The binder covers a mostly helical surface of a bacterial OmpR/PhoB-type domain-containing protein, where tyrosines, a tryptophan and small nonpolar side chains lie among polar groups. All structures and binding effects described here are computed, and however plausible, none has been measured.

Target sequence: MQGETVFRSGSLEVNFPSHVVKVNGCEIHLTATEYAILKLLIKHVGKVVTQRQILKEVWGPNAVEQTQYLRVYLGQLRKKIEPSDSPQKLIITEPRVGYRLLMVEP

Starting minibinder: SLEEFKKKAEKLFKRLSKMIKESDLSDDELIEEVAKEIIKLEEEFAGTIDEEAIHKETKKLPKKLFKVIKERRNQ

Structure prediction before any mutation:
């Protein structure tokens, strides 16, 4: 997981050197902001990353109060990596705390 | 190009600032609209310019707009 060049969880595959993201073997596009969020969640896979930590890491220390803004981005990220034809959820919302990326077998 | 991106970002800022000042929407609703528009801008230029350059500029834009949202409440 840490130090790996490719991360895999369920249908999701992320190749860090190439910045290529695949879902069910099909390449998808993430914006730079979406990719930064996903990369942070992968770094802490299985653990809750707080709203404050995500906001600070992705947008900077002056953004730590903008939880509604983060929520919109998380919704977009989920739509891209958890398509309606996939039965597995990958990102779990921990209400009023943060978000957690699951490690799921393919 | 990056210049086209910066021009569109400036136009977006002006348009959203006007919308914020004229709107009866709540702060949360305005923040949602700001986020949706910034995501659309990021999507428009994805793959055409350096992603780090896009990210650098899109960190500045929401900060400015959140200030506009706050300031409308003082008027």

Each mutant is compared with its parent, the best design so far. Mutations are always in the binder.

## Mutant 1

Is the mutant with P to A at position 62 a poorer binder than the parent?

Result: No, it is predicted to be better, and it becomes the parent. Both residues rest against target Y69, so contacts do not explain the gain. Alanine may suit helix 3 better, since proline lacks the backbone NH that helices use for hydrogen bonding.

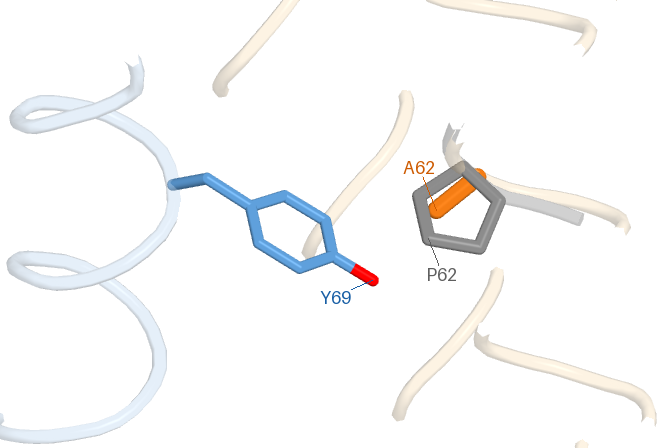
P to A at position 62 beside target Y69, with the old side chain gray, the new one orange and target residues blue. Only one of the repeated predictions is pictured each time, with dashes for its possible hydrogen bonds; the text follows the consensus of the predictions, so the two can differ.

## Mutant 2

Does H to L at position 55 make a stronger binder?

Result: No, it is predicted to bind about as well, and the parent stays. This helix 3 residue still touches target T33 but loses its hydrogen bonds to T33 and the V58 backbone. New contacts from binder E51 to target H19 and A32 may compensate.

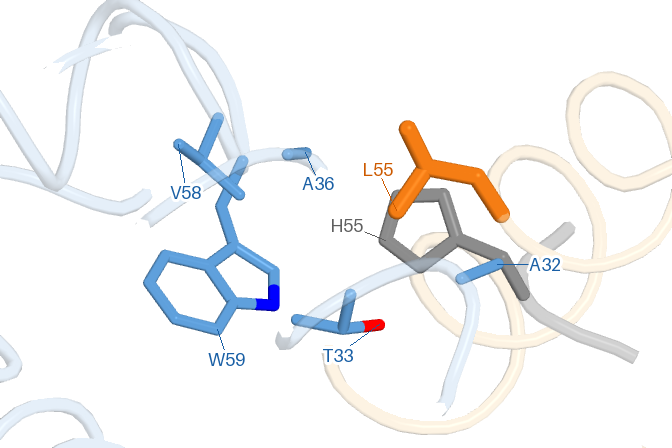
H to L at position 55, with target A32, T33, A36, V58 and W59.

## Mutant 3

Is F to N at position 66 deleterious to binding?

Result: Yes, severely so in the prediction. The phenylalanine in helix 3 lies against target Q66 and Y69, which asparagine hardly reaches. A small polar group probably cannot replace the ring's broad nonpolar surface.

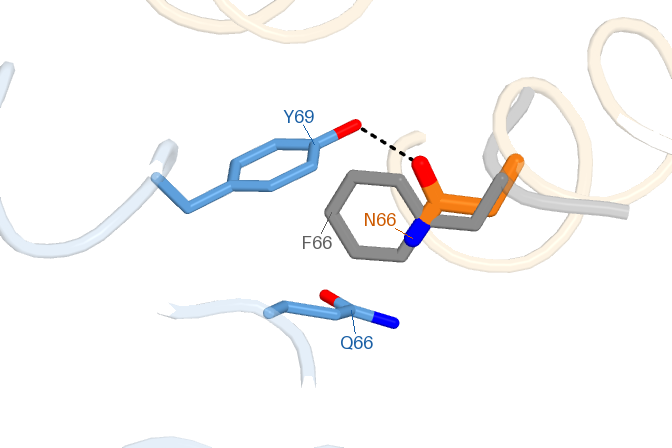
F to N at position 66, with target Q66 and Y69.

## Mutant 4

What does I to K at position 38 do to the interaction?

Result: It is predicted to loosen it greatly. Isoleucine in helix 2 presses against target Y69, whereas the lysine mutant yields no reliable model of the complex. Burying a charge in this nonpolar contact is the likely cost.

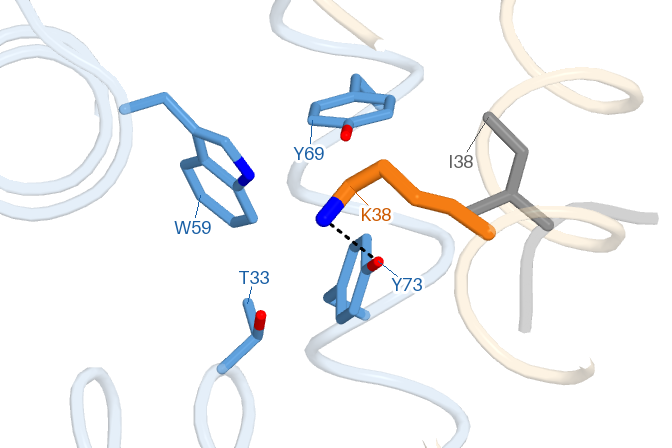
I to K at position 38, with target T33, W59, Y69 and Y73.

## Mutant 5

After K to H at position 36, E to K at 42 and E to R at 43, does the binder bind more or less avidly?

Result: Far less avidly, the prediction suggests, and its placement becomes uncertain. In the parent's helix 2, K36 only grazes target V72, E42 hydrogen-bonds to target T33 and Y73, and E43 forms a salt bridge with target K80. Reversing the charges plausibly breaks these polar links, but no mutation can be blamed alone.

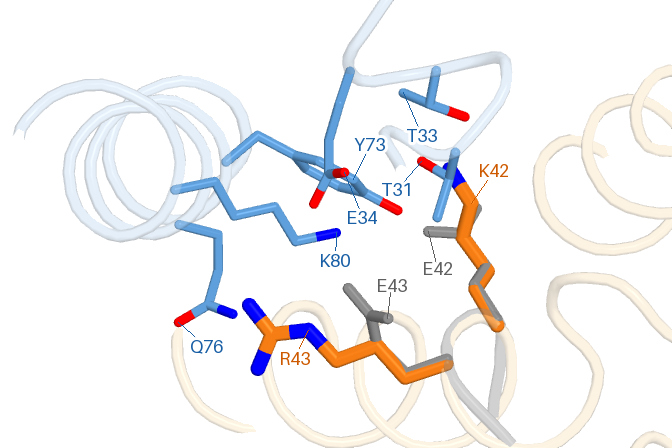
E to K at position 42 and E to R at 43, laid onto the parent's pose, with target T31, T33, E34, Y73 and K80.

## Mutant 6

Is the mutant with K to N at position 63 a poorer binder?

Result: No, it is predicted to be better, and it is carried forward. Lysine here in helix 3 has no stable target contact, while asparagine hydrogen-bonds to the backbone of target W59. The shorter amide probably holds that bond with less loss of flexibility.

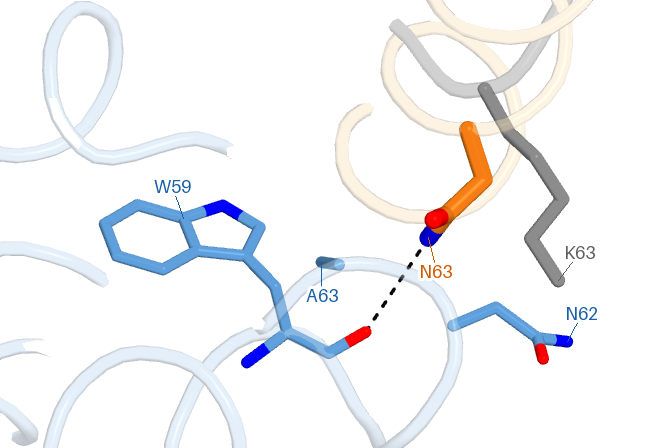
K to N at position 63, with target W59, N62 and A63.

## Mutant 7

Does K to R at position 70 make a stronger binder?

Result: No, predicted binding is about the same, and lysine stays. Neither residue engages the target steadily from this site in helix 3, and the charge is preserved.

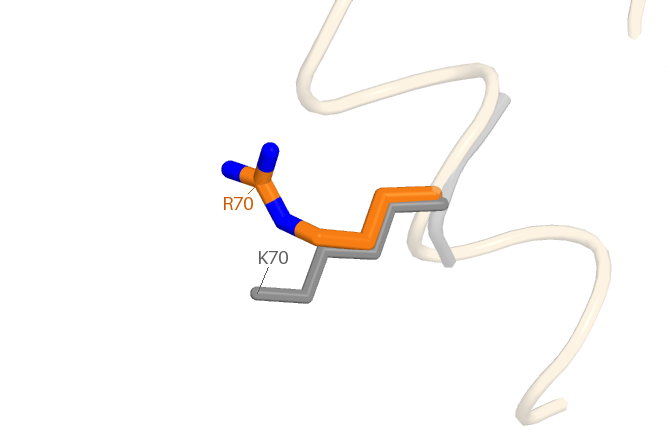
K to R at position 70, with no target residue close enough to draw.

## Mutant 8

Is E to L at position 42 deleterious?

Result: Yes, predicted binding falls sharply, and no dependable pose emerges. Leucine cannot accept the hydrogen bonds that glutamate receives from target T33 and Y73, which suggests that these bonds anchor helix 2.

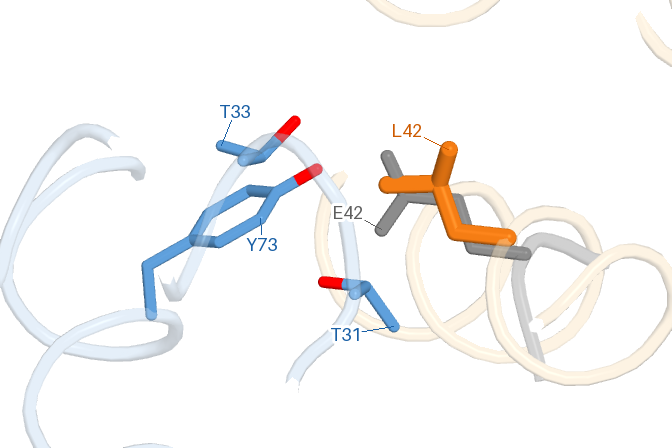
E to L at position 42, with target T31, T33 and Y73.

## Mutant 9

What does F to M at position 66 do to the interaction?

Result: It loosens the modelled interaction. Methionine keeps the contacts with target Q66 and Y69, but its flexible chain probably fits less well than a flat ring. Its nonpolar character may explain why it costs less than asparagine.

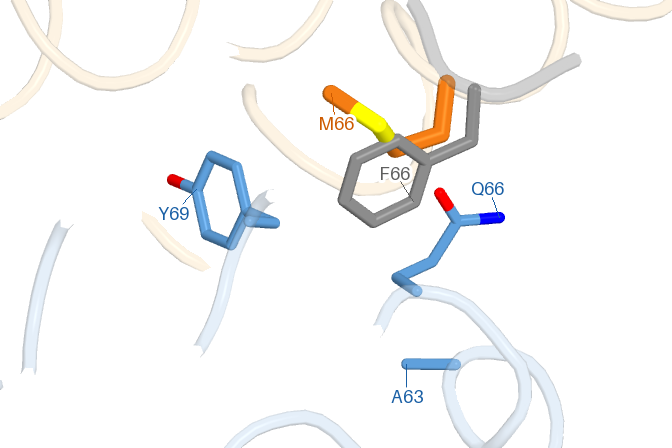
F to M at position 66, with target A63, Q66 and Y69.

## Mutant 10

After E to K at position 52, does the binder bind more or less avidly?

Result: Apparently neither; predicted binding is unchanged, and the parent stays. Glutamate in helix 3 merely brushes target A32, and lysine makes no lasting contact, so charge seems to matter little at this edge.

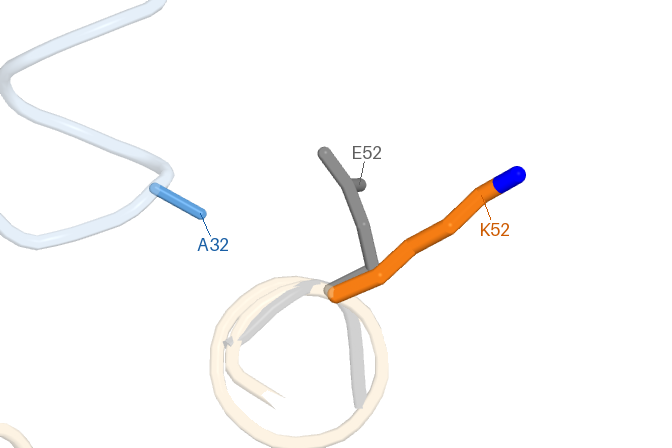
E to K at position 52, with target A32.

## Mutant 11

Is the mutant with K to A at position 59 a poorer binder?

Result: No, it is predicted to be equivalent, and it is not adopted. Alanine in helix 3 still touches target W59, suggesting that lysine's long, charged end adds little.

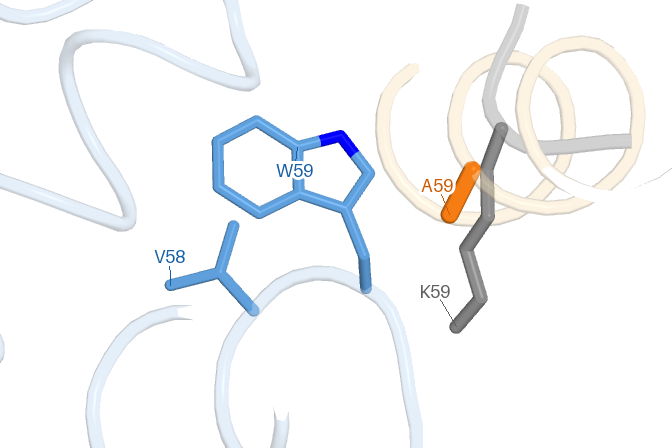
K to A at position 59, with target V58 and W59.

## Mutant 12

Do I to W at position 38, E to N at 51 and K to Y at 59 together make a stronger binder?

Result: No, a weaker one is predicted. Binder Y59 spreads across target V58, W59 and G60, and N51 trades target H29 for A32. However, binder W38 only skims target Y69 and Y73, where isoleucine sits snugly against Y69. Tryptophan may be too bulky, though its effect is not isolated.

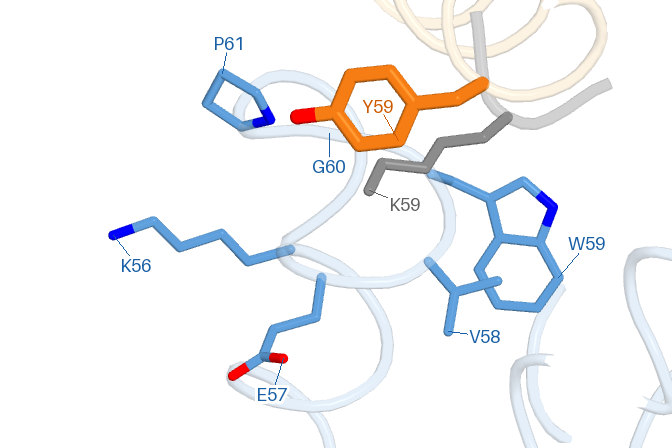
K to Y at position 59, with the old binder laid onto the new pose, near target V58, W59 and G60.

## Mutant 13

Is the combination of G to H at position 47, E to I at 51 and H to L at 55 deleterious?

Result: No, it is predicted to be advantageous, and all three mutations enter the parent. Loop position 47 has no steady target contact before or after. In helix 3, I51 leaves target H29 for H19 and A32, while L55 gives up hydrogen bonds and covers target A32, T33 and A36. Nonpolar side chains plausibly suit this alanine-rich patch, but L55 alone is neutral in mutant 2, so the credit stays with the set.

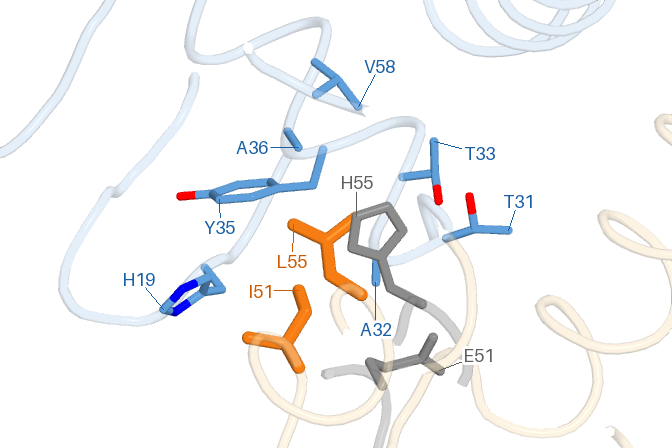
E to I at position 51 and H to L at 55, near target H19, A32, T33 and A36.

## Mutant 14

What does E to R at position 42 do to the interaction?

Result: It is predicted to loosen it greatly. Arginine hydrogen-bonds to target T33 and the V58 backbone but loses glutamate's bonds to Y73 and the T33 backbone. The binder shifts, and its E32 and A35 leave target V72. A long hydrogen-bond donor seems ill suited to a site that favors an acceptor.

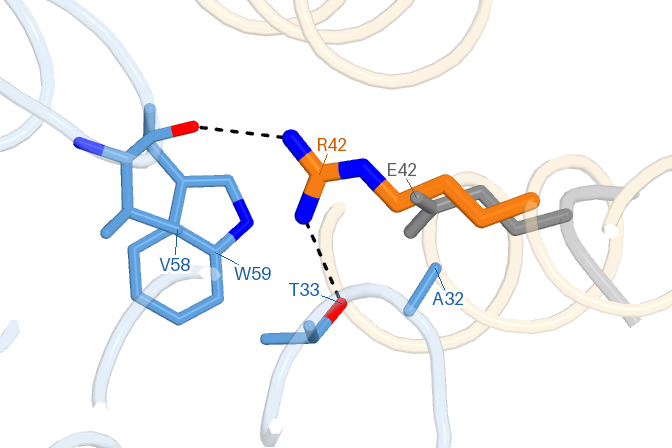
E to R at position 42, with the old binder laid onto the new pose, near target A32, T33, V58 and W59.

## Mutant 15

After K to R at position 70 in the current parent, does the binder bind more or less avidly?

Result: Neither, according to the prediction, so lysine remains. As in mutant 7, both side chains lack a steady partner on the target.

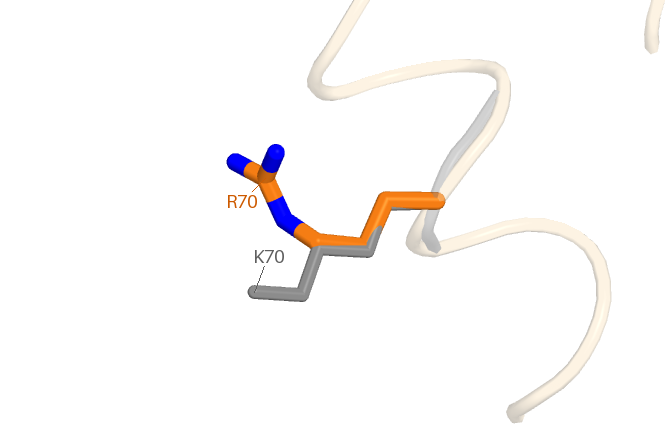
K to R at position 70, with no target residue near enough to show.

## Mutant 16

Is the mutant with A to E at position 62 a poorer binder?

Result: Yes, it is predicted to be poorer. Where alanine simply touches target Y69, glutamate hydrogen-bonds to target W59, Y69 and Y73, while binder E32 loses target V72. The new bonds may not repay the cost of taking a charge out of water and crowding it among aromatic rings.

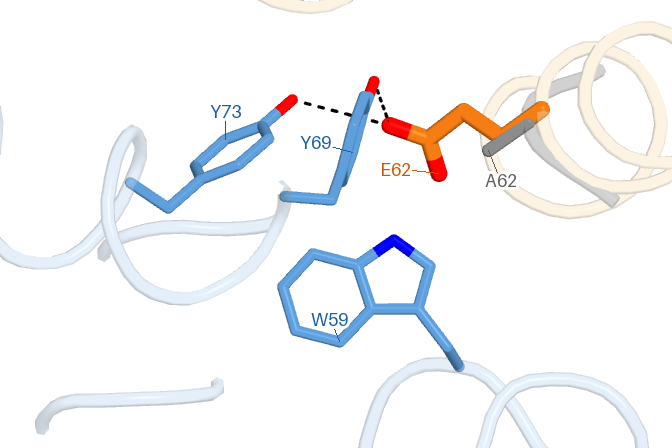
A to E at position 62, with target W59, Y69 and Y73.

## Mutant 17

Does I to Q at position 31 make a stronger binder?

Result: Yes, stronger in the prediction, and it becomes the parent. Glutamine in helix 2 keeps isoleucine's packing against target Q68 and Y69, and adds hydrogen bonds to their backbone and to target Q66. An amide, both donor and acceptor, probably suits this start of a target helix. Binder R73 also gains a salt bridge with target E65.

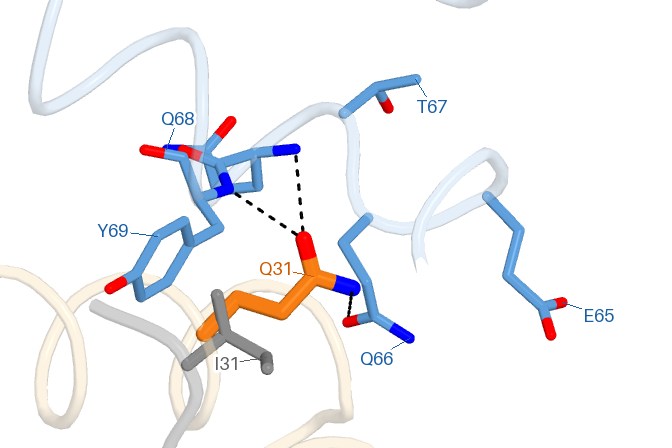
I to Q at position 31, with target Q66, Q68 and Y69.

## Mutant 18

Is the combination of Q to I at position 31, A to K at 62 and K to R at 70 deleterious?

Result: Yes, it is predicted to be deleterious. Binder I31 forfeits glutamine's hydrogen bonds, and R70 loses the bond that K70 now makes to the target N62 backbone. Binder K62 presses on target W59 and Y69 and bonds to Q66, but binder N63 loses its bond to W59. The reversal at 31 probably contributes, although the effects cannot be separated.

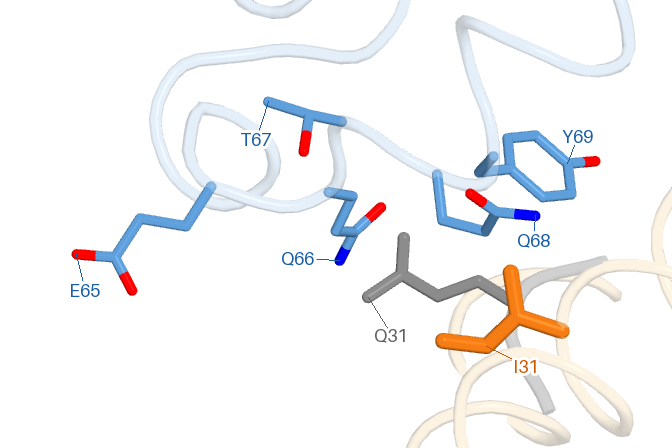
Q to I at position 31, with target Q66, Q68 and Y69.

## What the target wants

Mutant 17 is the best design overall, predicted to bind far better than the start. It carries Q31, H47, I51, L55, A62 and N63.

Final sequence: SLEEFKKKAEKLFKRLSKMIKESDLSDDELQEEVAKEIIKLEEEFAHTIDIEAILKETKKLANKLFKVIKERRNQ

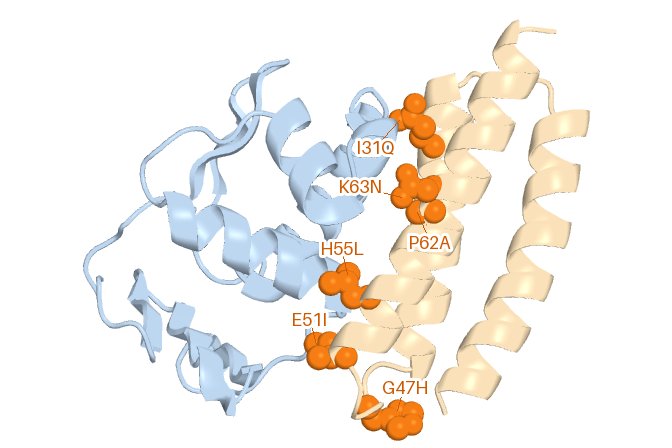
The final complex, with the target pale blue, the binder pale orange and side chains that differ from the start as orange spheres.

The predictions favor nonpolar packing around target Y69, with isoleucine at binder position 38, phenylalanine at 66 and a small alanine at 62. They favor well-placed polar groups around that core: glutamate at 42 for target T33 and Y73, glutamine at 31 for target Q66 and the nearby backbone, and asparagine at 63 for the target W59 backbone. Nonpolar residues at 51 and 55 suit the patch around target A32, though the evidence comes only from a combined change. Binder positions 52, 59 and 70 tolerate the single substitutions tried.

The predictions argue against burying a charge at binder position 38 or 62, giving up the ring at 66, and putting a nonpolar or positive side chain at 42.